The target is a YwpF-like protein from the Bacillaceae, and the sequence used here may be a single domain of it. The binding site lies mostly on β-strands, with a few loop residues, and mixes hydrophobic side chains with charged ones. The binder is a 66-residue minibinder that meets this surface with its second and third helices and the loop between them.

Target sequence: MKTFRLKGLQLVFPGEESPEQQPVPFQDGLVINREEGDQMWLVDARLPEAGDDVQAMFDEMQETGERFVMDVTITDESNDPATMVGSVRETLPLSEGFSVLFDAYMALQQEEVFNYILESLVEDGYSGKELIEEFKNRKADQGAWSEQVAKTLYEEAAKEDASIPTQDEGK

Starting binder: GITVKEYEELVEKFKKFKASGKYSEEAIDNAERLLYFLEIYVKAGEKFKPDDFVDEVVDYLKKSLN

This is the structural model for those sequences.
């Protein structure tokens, strides 16, 4: 079981033309990986007491059990976010504010993400050192990749008139 | 779940674990973060629902800090 500091969290919802990002206004947080053999993660976001609307939103999401795309940044705010699929596990009142717990899994395996980037660069005509440098640049532009992944996942779910599947349910 | 007494016992075990000098900084930080996570559930008290993941964290710490 390994832990990381939460440094960034955005929820990514369906929109009319493109997914809509909603930043989670957390003050502190923790990300927990159960380690090898368990693909589920826990994200603990601790929010200030700010707006009943925010807490009511998470309470509703917990009740519906809806799954959504999450951009999760760990350890350092400059790190690339991980694109995850999550749901609200629980909300917990604190002395000031509340904690939101998310169950989450990786939306794509790391290998799949790297393959998408490399294939795109080769199609654009990059090679040699130029390929390496642009790979680093596009990997750093994780927000654009996350939006594209979210769009794909929501479009596939919409074609089936379904929610985004869990990693275990469809396999 | 976890009681206040059980949490305090884990905190005392962690202090001994850290003070032993036998473990890496990474292992110490990891255990400390898990104790930080559990503190919310201890403070939530009777409002806390039973949660299998909280039990997993407690069991992991009991094994790791022993």
């Amino acid at each position: 079981m390994k832990t990381f500091r939460l440094k960034g969290l955005q929820l990514v919802f369906p929109g009319e033309e493109s997914p809509e990002q909603q930043p989670v206004p957390f003050q502190d947080g923790l990300v927990i990986n159960r380690e090898e053999g368990d693909q589920m993660w826990l994200v603990d976001a601790r929010l200030p007491e700010a707006g009943d609307d925010v807490q009511a939103m998470f309470d509703e999401m917990q009740e519906t059990g809806e799954r959504f795309v999450m951009d999760v940044t760990i350890t350092d705010e400059s790190n690339d976010p991980a694109t995850m699929v999550g749901s609200v596990r629980e909300t917990l009142p604190l002395s000031e504010g509340f904690s939101v717990l998310f169950d989450a899994y990786m939306a794509l395996q790391q290998e799949e993400v790297f393959n998408y980037i490399l294939e795109s660069l080769v199609e654009d005509g990059y090679s040699g050192k130029e390929l390496i440098e642009e790979f680093k640049n596009r990997k750093a532009d994780q927000g654009a990749w996350s939006e594209q992944v979210a769009k794909t996942l929501y479009e596939e779910a919409a074609k089936e008139d379904a929610s985004i599947p869990t990693q275990d349910e469809g396999k | 779940g976890i009681t206040v007494k059980e949490y305090e016992e884990l905190v005392e075990k962690f202090k001994k674990f850290k003070a032993s000098g036998k473990y890496s900084e990474e292992a110490i930080d990891n255990a400390e973060r898990l104790l930080y996570f559990l503190e919310i559930y201890v403070k939530a008290g009777e409002k806390f629902k039973p949660d299998d993941f909280v039990d997993e964290v407690v069991d992991y710490l009991k094994k790791s800090l022993n």

All structures and binding changes described here come from computer prediction, and none has been measured. Each candidate is built on the best design so far and compared with it.

The first candidate is K47L+Y60E. In the starting binder, loop residue K47 only grazes the target's P93, while Y60, on helix 3, rests against the target's M1. Computationally, this variant binds far less favorably than the start. It has no reliable docked position, so its contacts cannot be read. Replacing a ring with a short acid may weaken the packing on M1, though K47L could also contribute.

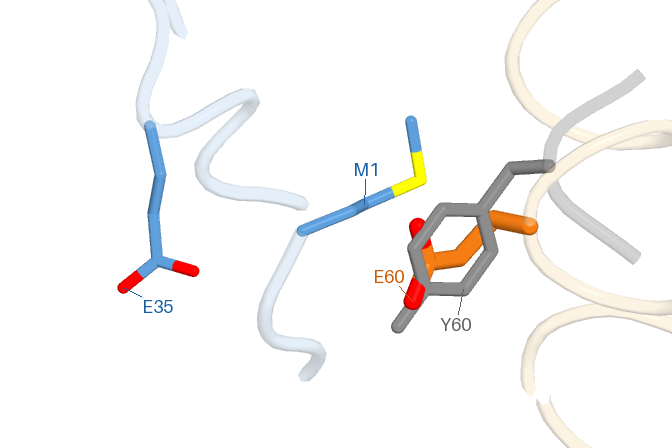
Y60E near target M1 and E35, with the old side chain in gray, the new one in orange and target residues in blue. Here and below, any dashes link polar atoms that lie close in one sampled model; a bond that most other predictions lack is treated as absent in the text.

Next comes F37Y+F48R. The binder's F37, on helix 2, packs against target I32 and L42, and its loop residue F48 against target L92. The bottom line is poorer predicted binding. Y37 keeps its partners and adds target L30, and R48 lies along E90 and L92, but the binder's I40 loses touch with target R46. Both substitutions bring polar groups to hydrophobic contacts, which may be the cost.

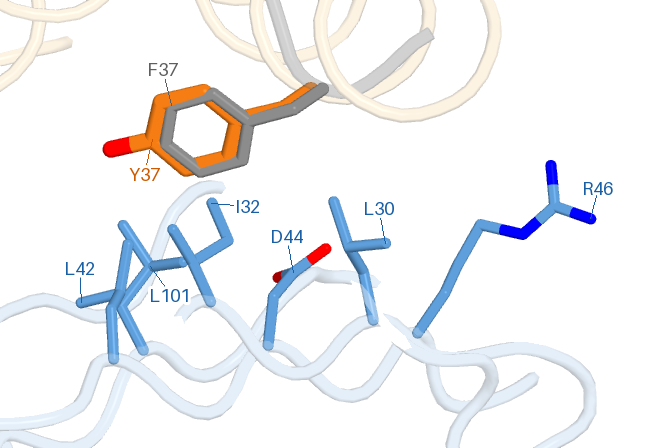
F37Y among target L30, I32, L42, D44, R46 and L101.

N30L+L34E alters two helix 2 residues. N30 hydrogen-bonds to the target's T3 side chain and to the backbone of M1 and T3, while L34 packs on M1, T3 and I32. With this pair in place, predicted binding is much weaker, and no dependable pose emerges. Leucine cannot make asparagine's side-chain hydrogen bonds, and glutamate puts a charge into a largely nonpolar contact. Either could be responsible.

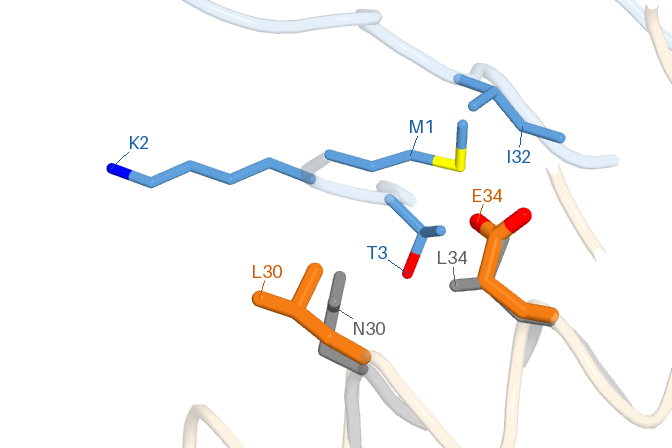
N30L+L34E laid onto the earlier design's pose, beside target M1, K2, T3 and I32.

L34I+F48W changes the shape of two hydrophobic side chains, the leucine touching target M1, T3 and I32 and the phenylalanine touching L92. Computationally, the variant compares very poorly with the best design so far, and its placement is uncertain. Isoleucine branches closer to the backbone and tryptophan is bulkier, so hydrophobicity alone may not be enough to fit these sites.

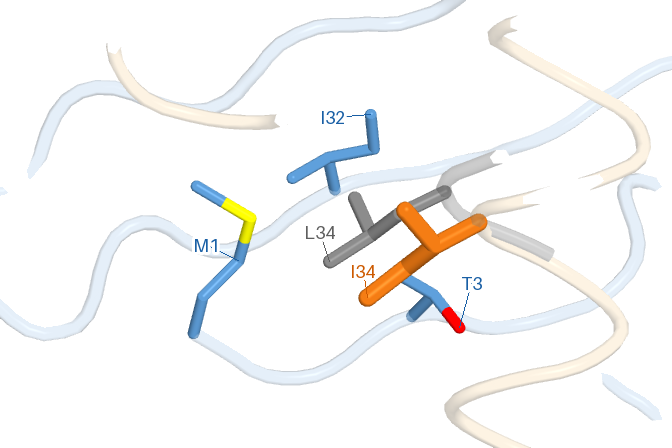
L34I beside target M1, T3 and I32.

N30K+F53W replaces the asparagine bonded to target M1 and T3, along with a helix 3 ring that packs on target M1, I32, R34 and L42. The predicted result is a large loss of binding, without a trustworthy pose. Lysine may be unable to reproduce the hydrogen bonds, or tryptophan may need more room than is available.

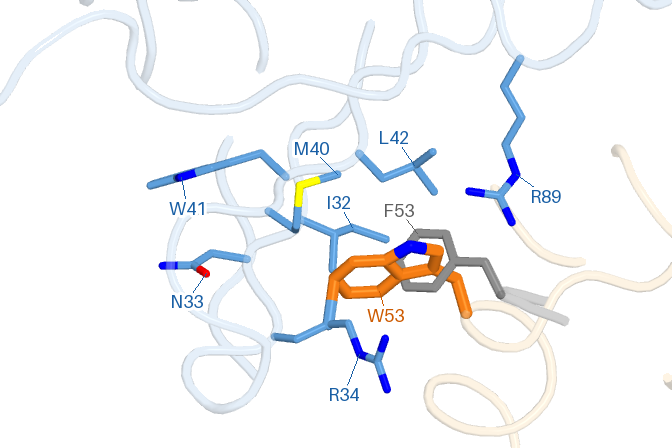
F53W near target I32, R34, L42 and R89.

In Y41R+F48Y, both original rings contact target L92, and Y41, on helix 2, also reaches L101. With these substitutions, predicted binding is stronger than for the best design so far. R41 forms salt bridges with target D44 and E90, Y48 packs on E90 and L92, and the binder's A44 now meets L92, although some helix 2 packing on target R46 and L42 is lost. Matching a positive charge to the target's acids plausibly helps, but the substitutions are not tested separately. Both are carried forward.

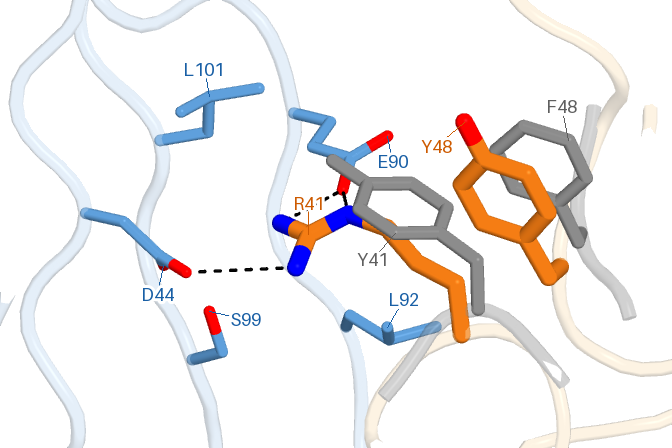
Y41R+F48Y with target D44, E90, L92, S99 and L101.

N30E+F37Y is built on this updated design, where N30 still bonds to target M1 and T3, and F37 packs on target L30, I32 and D44. Computationally, binding is far less favorable, and the binder cannot be placed with confidence. Glutamate lacks asparagine's side-chain hydrogen-bond donor, and tyrosine's hydroxyl may sit poorly near an acid and nonpolar neighbors.

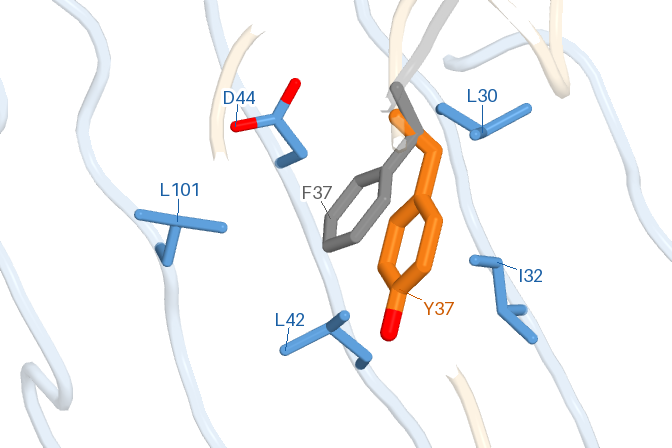
F37Y near target L30, I32, L42, D44 and L101.

P50S+F53V pairs a loop proline that has no steady target contact with the ring lying on target M1, I32, R34 and L42. The prediction is improved binding. S50 and the backbone of the binder's K49 hydrogen-bond to target E90, while V53 packs on L42 and R89. The binder's D52 takes over from D51 in bridging to R89, and R41 and Y48 let go of E90. A more flexible loop and a smaller side chain may let this region settle differently. Both substitutions join the best design so far.

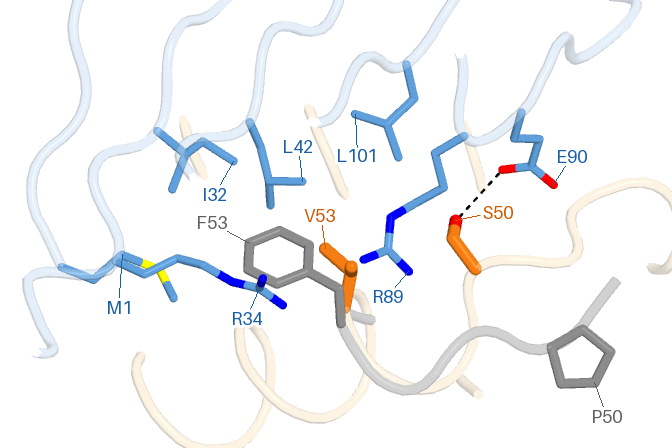
P50S+F53V with target M1, I32, R34, L42, R89, E90 and L101.

V53P+E56Y acts on helix 3, where V53 touches target L42 and R89, and E56 packs on M1 and forms a salt bridge with R34. With this pair, modelled binding is much weaker. P53 contacts R89 and L101, and Y56 contacts M1, R34 and L42, but the salt bridge and the bond from the binder's S50 to target E90 disappear. Proline has no backbone NH and may distort the helix and adjoining loop.

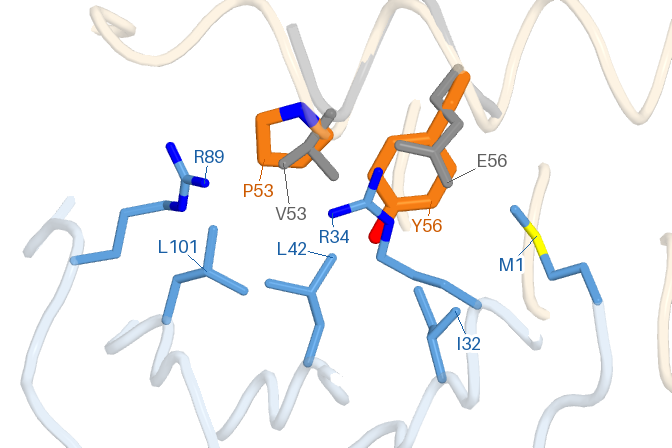
V53P+E56Y among target M1, I32, R34, L42, R89 and L101.

N30L+F37M removes the polar group bonded to target M1 and T3 and the ring packed on target L30, I32 and D44. Computationally, this candidate binds far less well, with no credible pose. Lost hydrogen bonds could explain this, as could flexible methionine standing in for a flat ring.

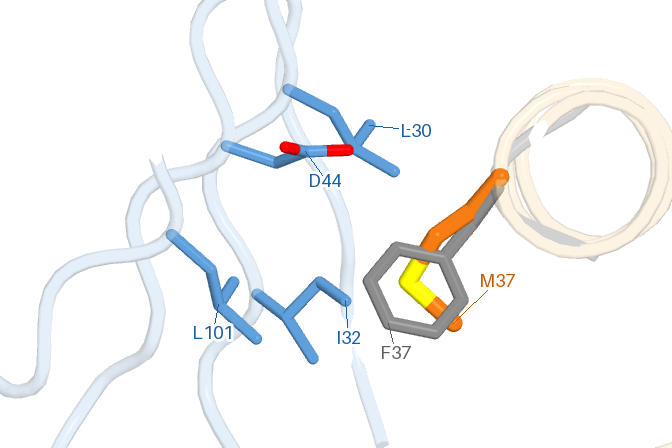
F37M laid onto the earlier design's pose, near target L30, I32, D44 and L101.

A44P+D52F changes the binder's A44, which packs on target L92, and D52, which pairs with target R89. The bottom line is essentially unchanged predicted binding. Neither new residue keeps a steady contact, and the loop loses its hold on E90 and L92, but the binder's Y36 and I40 regain contact with target R46. These shifts may offset each other, and the pair is not kept.

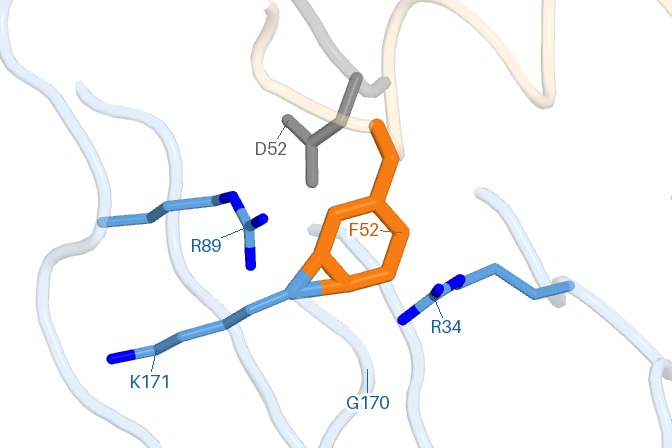
D52F near target R34, R89, G170 and K171.

Next is R33Y+V53F. R33, on helix 2, hydrogen-bonds to target T3 and packs on T3, R5 and L30, with its charge close to the like charge of R5. V53 rests on target L42 and R89. With both replaced, predicted binding is much weaker. Y33 keeps the packing without the hydrogen bonds, and F53 touches only L42. The missing bonds may matter, or the restored ring may no longer suit the rearranged loop region.

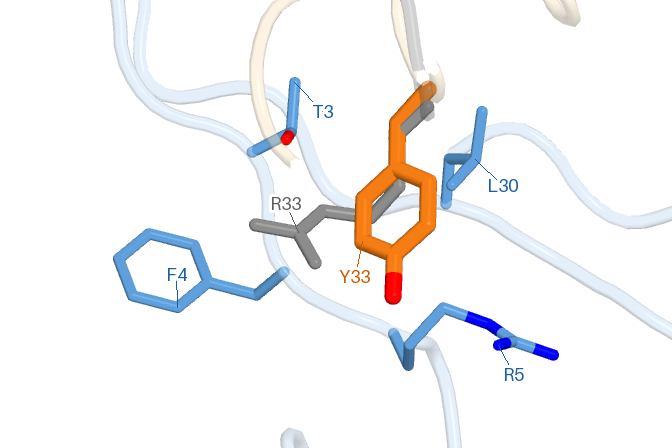
R33Y beside target T3, F4, R5 and L30.

R33K+R41K keeps two positive charges while replacing the arginines bonded to target T3 and D44. Computationally, the variant binds less favorably. K33 packs on target T3, F4, R5 and L30 without hydrogen-bonding, and K41 pairs with E90 instead of D44. The binder's N30 and F37 also lose some packing. Charge alone apparently does not preserve this arrangement.

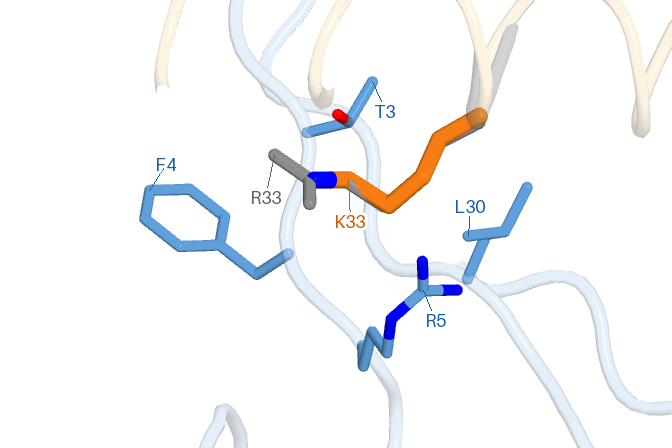
R33K beside target T3, F4, R5 and L30.

R33L+I40D replaces the same arginine at target T3, R5 and L30, plus a helix 2 isoleucine touching target L94. The predicted verdict is about equal binding, so neither is carried forward. L33 packs on T3 and R5. D40 still touches L94 and bridges to target R46, though it sits near the negative D44, and the binder's R41 regains E90. New salt bridges and relief from repulsion by R5 may balance the lost hydrogen bonds.

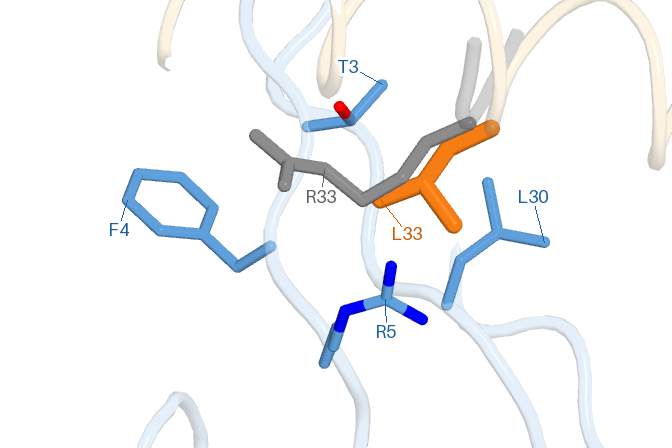
R33L beside target T3, F4, R5 and L30.

V53F+Y60E changes the valine on target L42 and R89 and the tyrosine that now both packs on M1 and bonds to its backbone. With these in place, predicted binding is far weaker. F53 recovers its original partners, and E60 touches M1 without the hydrogen bond. The binder also loses its links from K49 to target E90 and from D52 to R89. Each substitution has appeared in another poor candidate, so both are suspect.

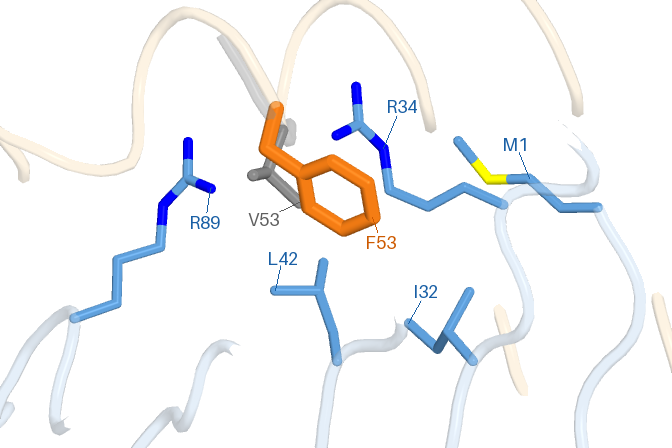
V53F among target M1, I32, R34, L42 and R89.

N30Q+Y48F lengthens the amide bonded to target M1 and T3 and removes the hydroxyl from the ring on target L92. Computationally, it compares unfavorably with the best design so far. Q30 still bonds to the M1 backbone but only packs on T3, and F48 shifts from L92 to E90. Even conservative changes seem able to upset the local geometry.

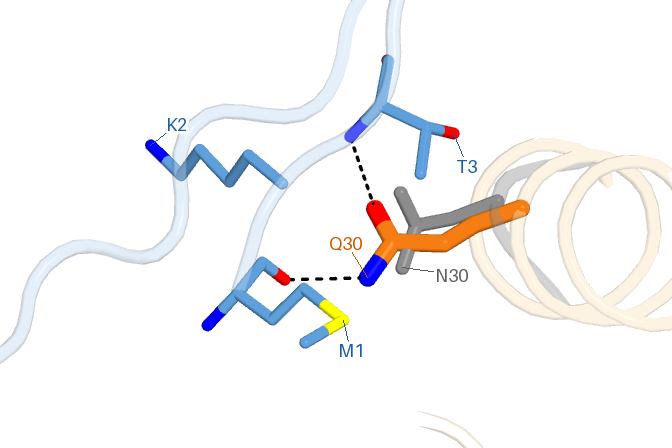
N30Q beside target M1, K2 and T3.

R33Y+E56M replaces the arginine at target T3, R5 and L30 and the glutamate that touches M1 and pairs with R34. The bottom line is improved predicted binding. Y33 now lies among target R5, D28, G29, L30, D44 and R46, hydrogen-bonding to the D44 side chain, to the backbone of L30 and D44, and through its own backbone to R46. M56 packs on M1 and R34. The binder's N30 gives up its backbone bonds to M1 and T3, while the backbone of its D29 bonds to target R5.

Helix 2 appears to have shifted, giving tyrosine a site for both its ring and its hydroxyl. Because R33Y fared badly alongside V53F, any benefit probably depends on the residues around it. Both substitutions are carried forward.

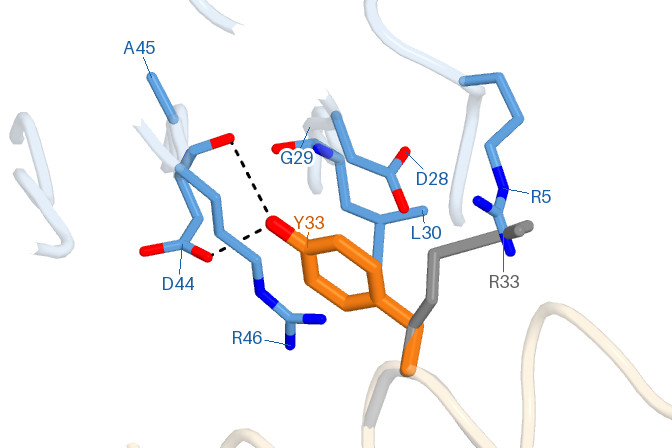
R33Y with the old binder laid onto the new pose, among target R5, D28, G29, L30, D44, A45 and R46.

L34Y+F37W enlarges two helix 2 residues. L34 now packs on target M1 and L30, and F37 on target D44 and L101. With the larger rings, modelled binding is much weaker. Y34 bonds to D44 and the L30 backbone, and W37 also bonds to D44, but the binder's Y33 loses its bonds to the target backbone there and D29 loses R5. The newcomers seem to compete with Y33 for its site.

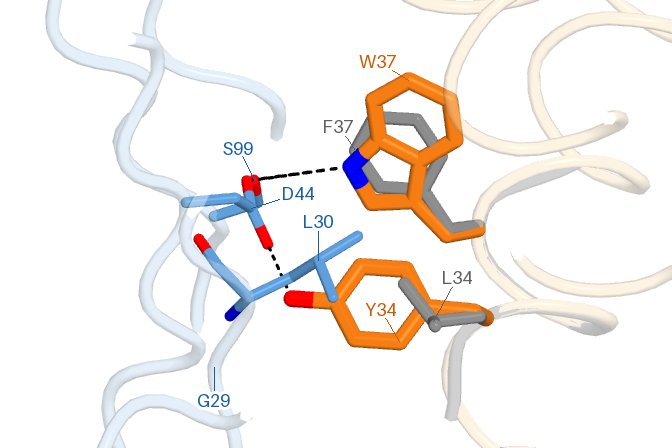
L34Y+F37W with the old binder laid onto the new pose, near target G29, L30, D44 and S99.

In N30L+F37Y, the asparagine being replaced now only brushes target T3, R5 and L30, while the phenylalanine packs on D44 and L101. Computationally, binding is far less favorable, and no reliable pose is found. The added hydroxyl may fit poorly, and the slight contacts of N30 offer little explanation.

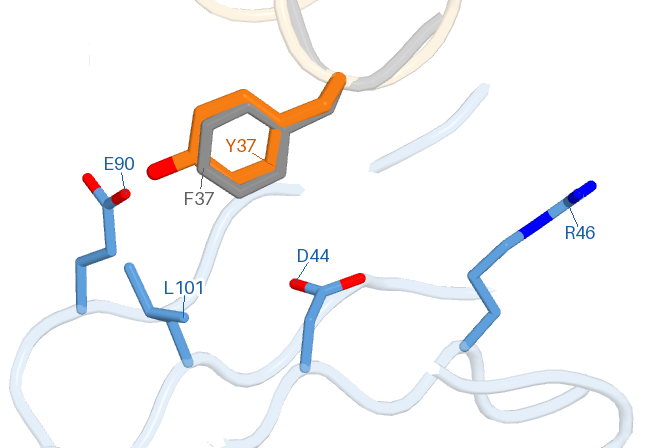
F37Y near target D44, R46, E90 and L101.

The best design overall carries R33Y+Y41R+F48Y+P50S+F53V+E56M. It is predicted to bind far better than the start, with a confidently modelled interface.

Final binder: GITVKEYEELVEKFKKFKASGKYSEEAIDNAEYLLYFLEIRVKAGEKYKSDDVVDMVVDYLKKSLN

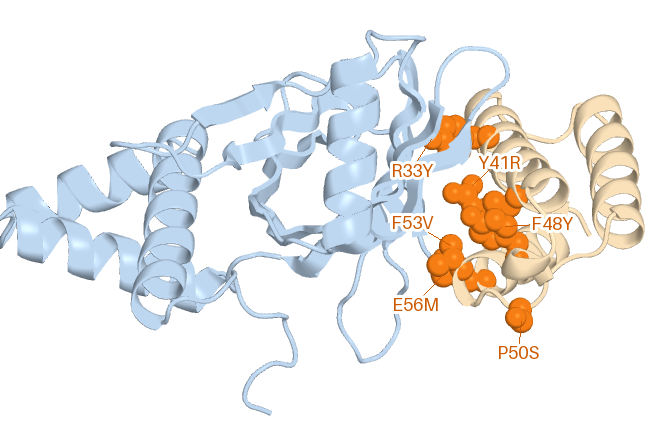
The final complex, with the target in pale blue, the binder in pale orange and side chains that differ from the start as orange spheres.

Against this target, the predictions favor a helix 2 that combines packing with well-placed polar groups. Binder position 33 suits a tyrosine able to bond to target D44 and the nearby backbone. Leucine at 34 and phenylalanine at 37 pack beside it, Y36 and I40 cover target R46, L92 and L94, and arginine at 41 meets the acidic E90. In the loop, Y48 rests on target L92. On helix 3, the predictions favor compact valine at 53 against target L42 and R89, with M56, V57 and Y60 gathered around target M1. The binder's D52 pairs with target R34 and R89, though a candidate lacking it fares about as well.

The predictions disfavor candidates with bulkier rings at binder positions 34 and 37, a large ring or proline in place of V53, or glutamate at 34 or 60. Every candidate that replaces N30 or F37 also fares worse, even though N30 ends up with little contact. Since all substitutions come in pairs, these preferences are best read as properties of combinations, with no single residue proven to be the cause.